# Mutating a minibinder against a Streptomyces AraC family regulator

The surface that this binder covers lies on an AraC family transcriptional regulator from Streptomyces. It is largely helical, with exposed hydrophobic side chains among several arginines and a lysine. All structures and binding outcomes here come from computation rather than measurement.

Target sequence: MTSPSVNQAILRVVEEMHEHLDQELTIDDMARVAMFSKFHFTRIFRHTTGTSPRRFLSALRIQEAKRLLVSTDMSVADVSSRVGYSSVGTFSTRFKTCVGVSPSMYRESGGDVSALGPVPVRTGDEGPAPLAIRGRVVLPGDRPLGQVFIGLFPSAILQGRPVRHTVMDGPGPFQLHDVPPGTWHVLAYSVPYGTPLPAGRGGYAPDTLSVGRYGPVTVQPGVAVLPADIVLRPADPLDPPILVALSGRDLHAPAAA

Starting binder, a 91-residue miniprotein: SELKNLTVIISKKGLKKLTEDQFEELQDLFDQLEDQAPQLGIDSLADFETDEEGNFVAELISEEGEKAFEKVKDFLRSVLSEEDYEKLIER

The binder lays its second helix across the target's I27, K38, F39, T42, R43, R46, R54 and R55. Each mutant is made from the best design so far and compared with it, and mutations always refer to the binder.

## 1. F56V

In the F56V mutant, predicted recognition of the target is better. Valine, in the binder's third strand, rests against the target's F39 as phenylalanine did, although binder L15 loses touch with that ring. A smaller hydrophobic side chain may fit this spot more comfortably. The mutation is kept.

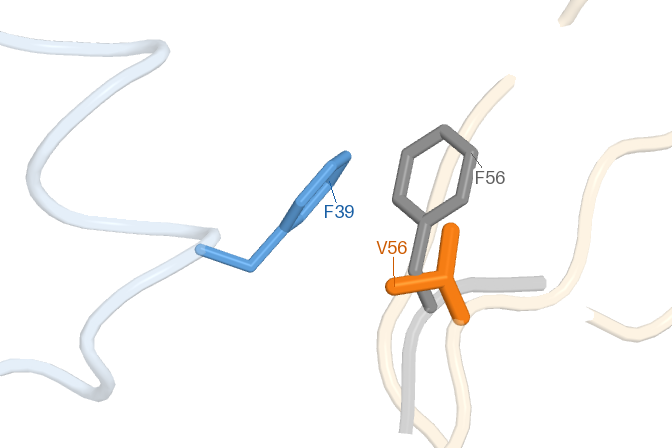
F56V beside the target's F39, with the old side chain gray, the new one orange and target residues blue. Throughout, dashed lines are the polar contacts of just the one model drawn; a bond that most other predictions lack is treated as absent in the text.

## 2. G65A

G65A leaves the binder's modelled hold on the target about as it was. Neither glycine nor alanine at this third-helix position makes a lasting contact with the target. G65 stays.

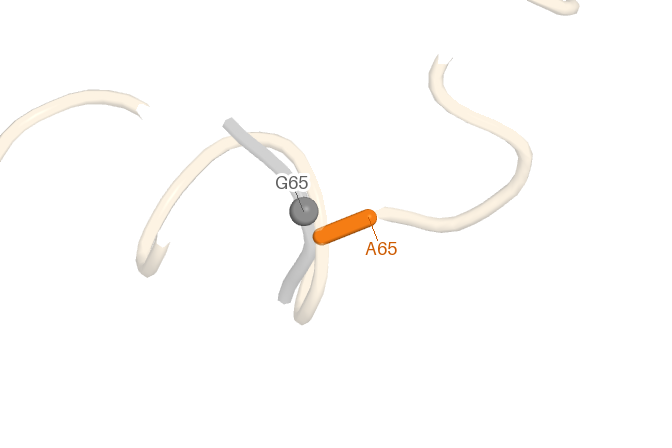
G65A, with no target residue near enough to draw.

## 3. V56W

The V56W substitution greatly reduces predicted affinity. Valine's contact with the target's F39 gives way to a complex that cannot be modelled reliably. With valine ahead of phenylalanine and tryptophan far behind, room here appears limited. V56 stays.

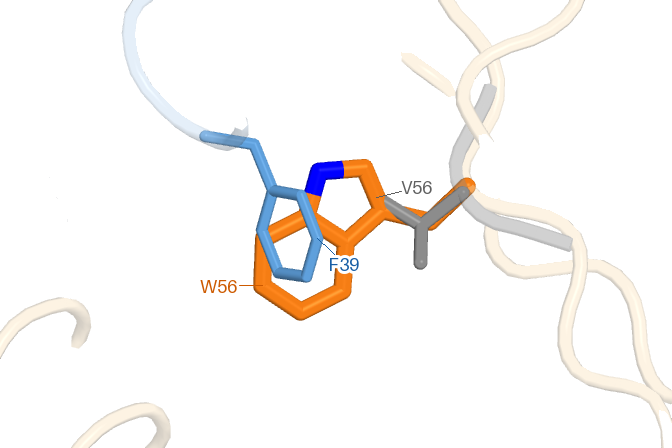
V56W, overlaid on the earlier design's pose, with the target's F39.

## 4. E20D+T50A+F75Y+I89F

In the E20D+T50A+F75Y+I89F mutant, computed recognition improves. In the second helix, D20 retains glutamate's packing against the target's T26, I27 and R54 and its hydrogen bond to the I27 backbone. It gives up a backbone hydrogen bond to R54 and gains a salt bridge with K38. In the second strand, T50 only grazed the target's S37 and F39, whereas A50 settles against F39 and H40. Positions 75 and 89 make no regular target contact before or after.

Nearby, binder E24 gains contact with the target's S52 and the R54 backbone but loses a salt bridge with R46. Binder F23 leaves the target's I27, and binder Q27 loses its backbone hydrogen bond to R43. No single mutation can take the credit, and all four are carried forward.

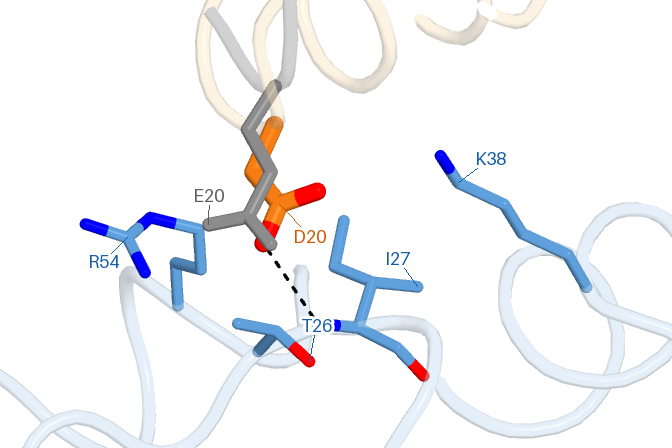
E20D among the target's T26, I27, K38 and R54.

## 5. D35H

D35H tightens the predicted hold on the target. Aspartate in this binder loop had no stable partner, while histidine lies against the target's P216. Rings often stack well on proline, which may explain the gain. H35 is kept.

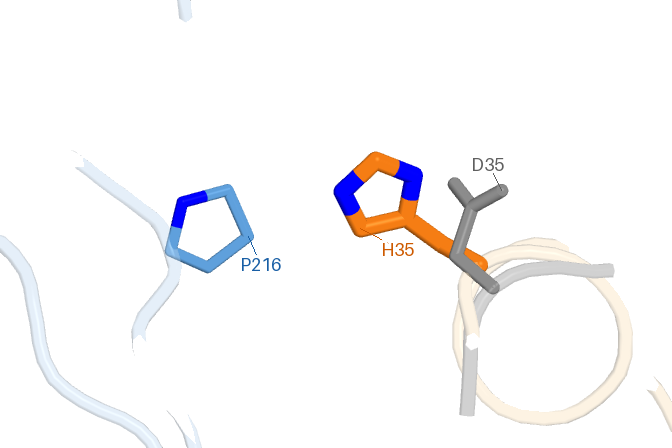
D35H next to the target's P216.

## 6. F30Q

The F30Q substitution lowers expected affinity. Phenylalanine in the second helix packs against the target's F39, which glutamine scarcely reaches. A flexible, polar amide is probably a poor replacement for an aromatic partner. F30 stays.

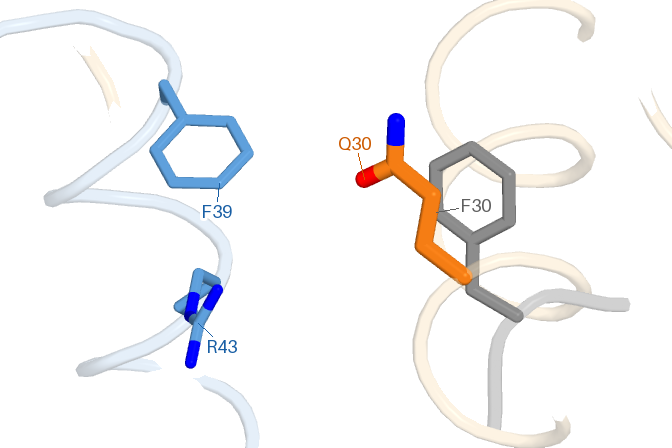
F30Q with the target's F39 and R43.

## 7. F23V

In the F23V mutant, predicted recognition is much poorer. F23, in the second helix, lies against the target's K38 and T42, and with valine no dependable binding arrangement emerges. The short side chain presumably cannot fill the space the ring occupied. F23 is retained.

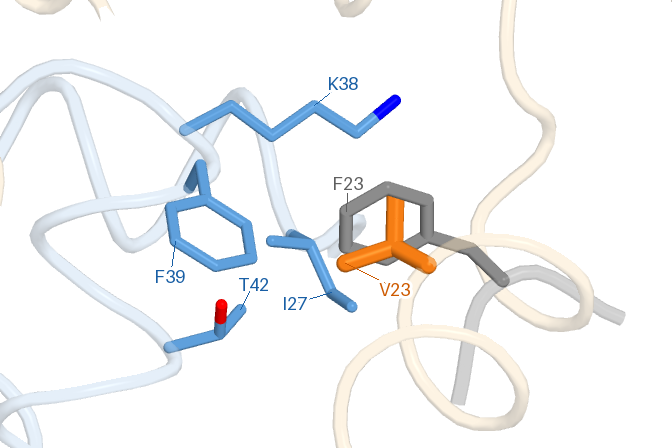
F23V near the target's I27, K38, F39 and T42.

## 8. F23L+E24K+E34D+H35F

F23L+E24K+E34D+H35F makes the modelled hold far looser, with no reliable placement of the binder. All the original residues touch the target: F23 at K38 and T42, E24 at I27, S52 and R54, E34 through a salt bridge with R43, and H35 at P216. Losing the ring at 23 or placing lysine near arginines could each be costly, but the effects cannot be separated. None is adopted.

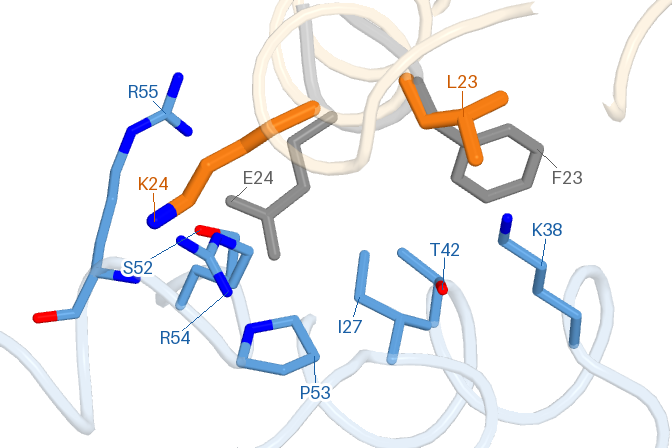
E24K and F23L, overlaid on the earlier design's pose, with target residues including K38, T42, S52 and R54.

## 9. Q27D

The Q27D substitution enhances predicted affinity. Glutamine, midway along the second helix, packs against the target's F39 and T42. Aspartate touches T42 and R43, hydrogen bonds to R43 through its backbone, and forms salt bridges with R43 and R46. Matching these positive charges probably drives the gain.

Binder D31 meanwhile trades its salt bridge with R46 for simple packing, and binder F23 meets the target's F39 as A50 leaves it. D27 is carried forward.

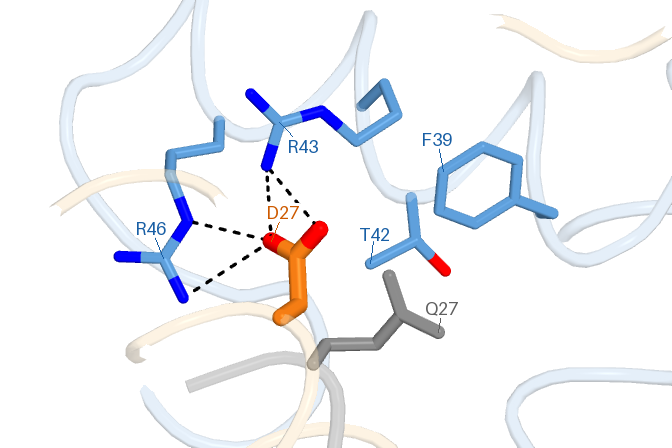
Q27D with the target's F39, T42, R43 and R46.

## 10. D20K

In the D20K mutant, computed recognition is far poorer. D20 hydrogen bonds to the target's I27 backbone and pairs with K38 and R54, whereas the lysine mutant has no trustworthy bound structure. Charge reversal likely turns attraction into repulsion. D20 stays.

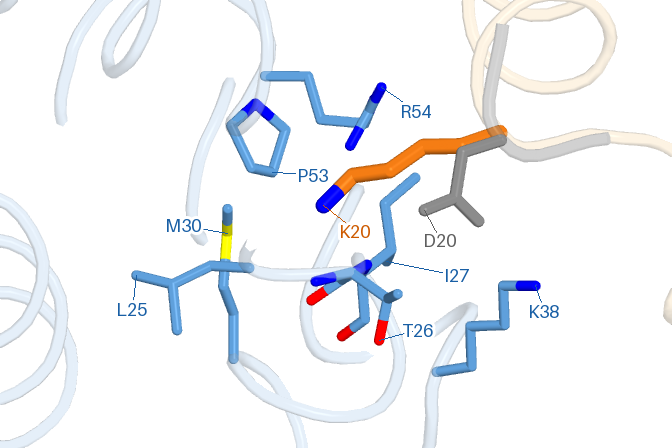
D20K, overlaid on the earlier design's pose, with target residues including I27, K38 and R54.

## 11. D28S

D28S leaves the predicted hold much looser. Aspartate in the second helix forms salt bridges with the target's R46 and R55, while neutral serine only brushes R46. Binder A50 also replaces F23 against the target's F39. The size of the loss suggests that this charge anchors the helix, and D28 is retained.

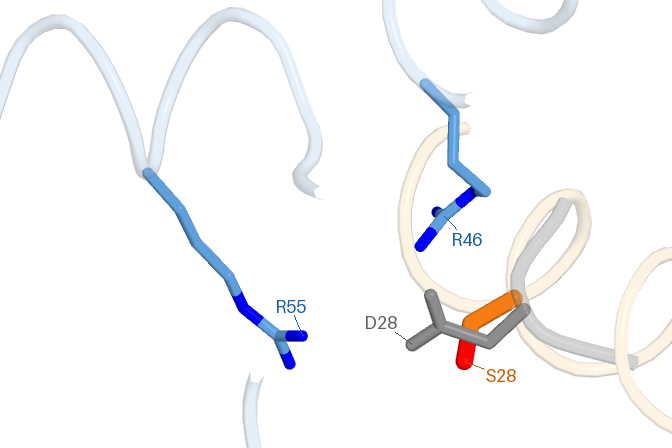
D28S facing the target's R46 and R55.

## 12. E24D

The E24D substitution reduces modelled affinity. Aspartate keeps the hydrogen bond to the target's S52 and gains a salt bridge with R55, while binder D31 regains one with R46. However, glutamate's packing against I27, S52 and R54 disappears, along with its hydrogen bond to the R54 backbone. Reach seems to matter more here than added charge pairs. E24 stays.

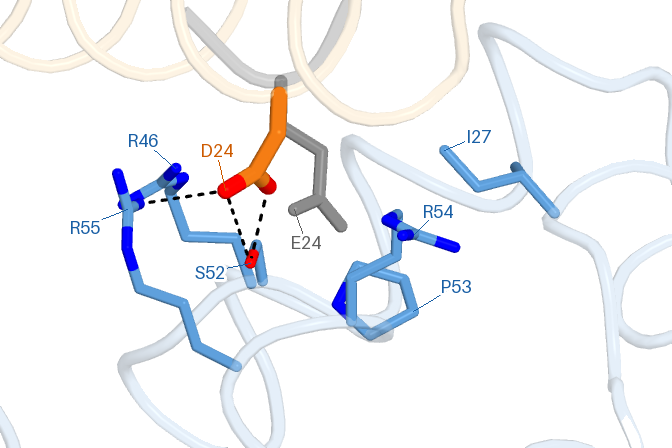
E24D with target residues including I27, S52, R54 and R55.

## 13. D31V

In the D31V mutant, predicted recognition is better. Both residues pack against the target's R46, so the contacts alone do not explain the gain. Possibly valine suits the arginine's hydrocarbon stem and eases the crowding of negative charge beside binder D27 and D28. V31 is kept.

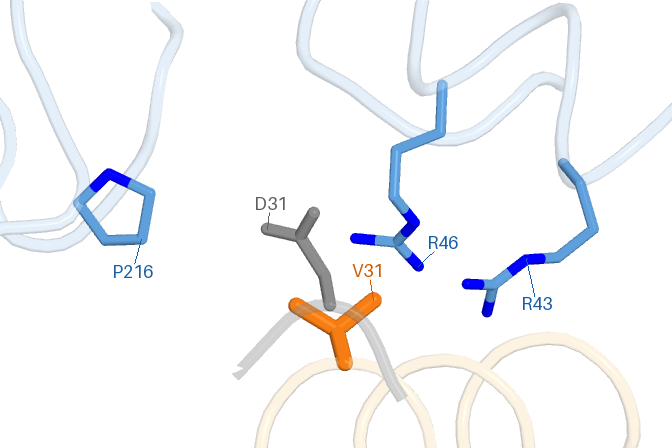
D31V near the target's R43, R46 and P216.

## 14. Y85F

Y85F leaves the expected hold essentially unchanged. This fourth-helix position has no persistent target contact with or without the hydroxyl group. Y85 stays.

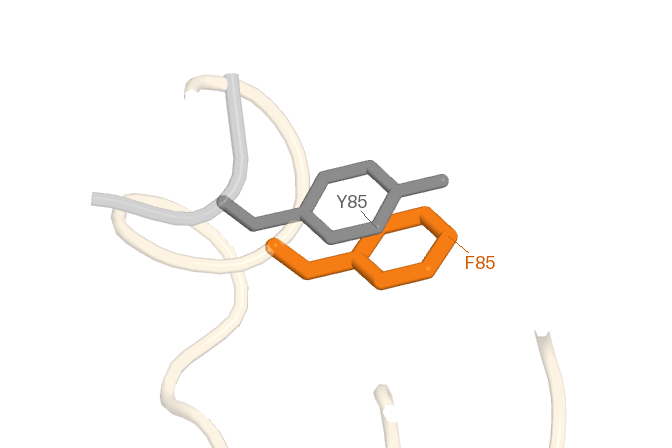
Y85F, with no target residue within drawing range.

## 15. D43P

The D43P substitution lowers predicted affinity. Neither residue in this binder loop steadily touches the target, yet binder D27 loses contact with the target's T42 and binder F48 meets F39. Proline may act indirectly by constraining the backbone. D43 is retained.

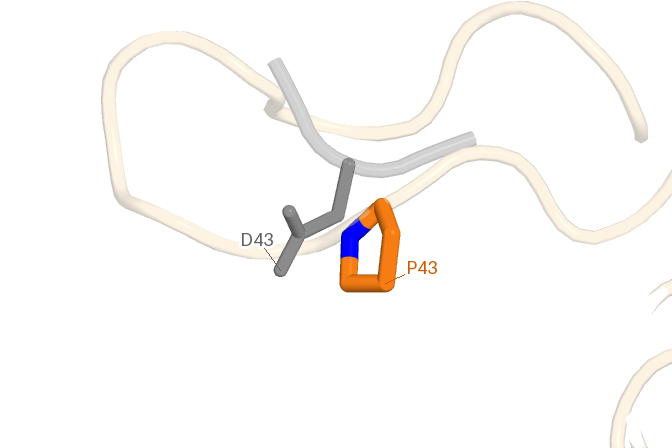
D43P, with no target residue close enough to show.

## What this target wants from a binder

The best design overall carries E20D+Q27D+D31V+D35H+T50A+F56V+F75Y+I89F. It is predicted to bind far better than the starting design, through a confidently modelled interface.

Final sequence: SELKNLTVIISKKGLKKLTDDQFEELDDLFVQLEHQAPQLGIDSLADFEADEEGNVVAELISEEGEKAFEKVKDYLRSVLSEEDYEKLFER

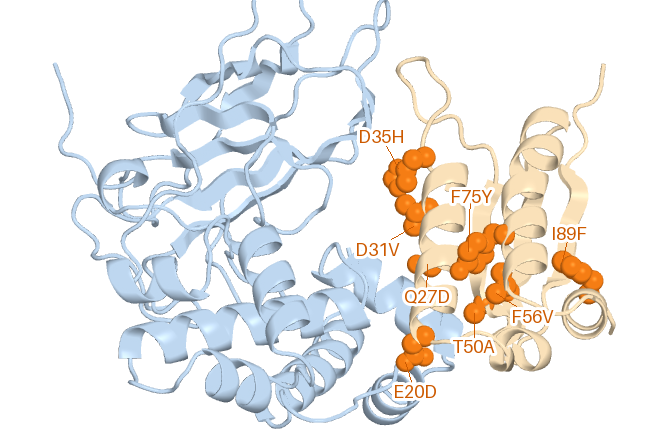
The final complex, with the target pale blue, the binder pale orange and side chains that differ from the start as orange spheres.

The predictions favor a second helix with precisely placed acidic side chains. Binder D20 pairs with the target's K38, D27 with R43 and R46, and D28 with R46 and R55. Binder E34 also pairs with R43, though it is never varied alone. Position 24 prefers glutamate, long enough to reach the target's I27 and the R54 backbone.

Around the target's F39, the predictions favor phenylalanine at binder positions 23 and 30 and a compact valine at 56. Toward the edges, they favor valine at 31 against the target's R46 and histidine at 35 against P216. Binder A50 touches the target's H40, but its separate contribution is unknown.

They argue against positive charge at binder position 20, loss of charge at 28, shorter side chains at 23 or 24, a polar replacement at 30, bulk at 56 and proline at 43.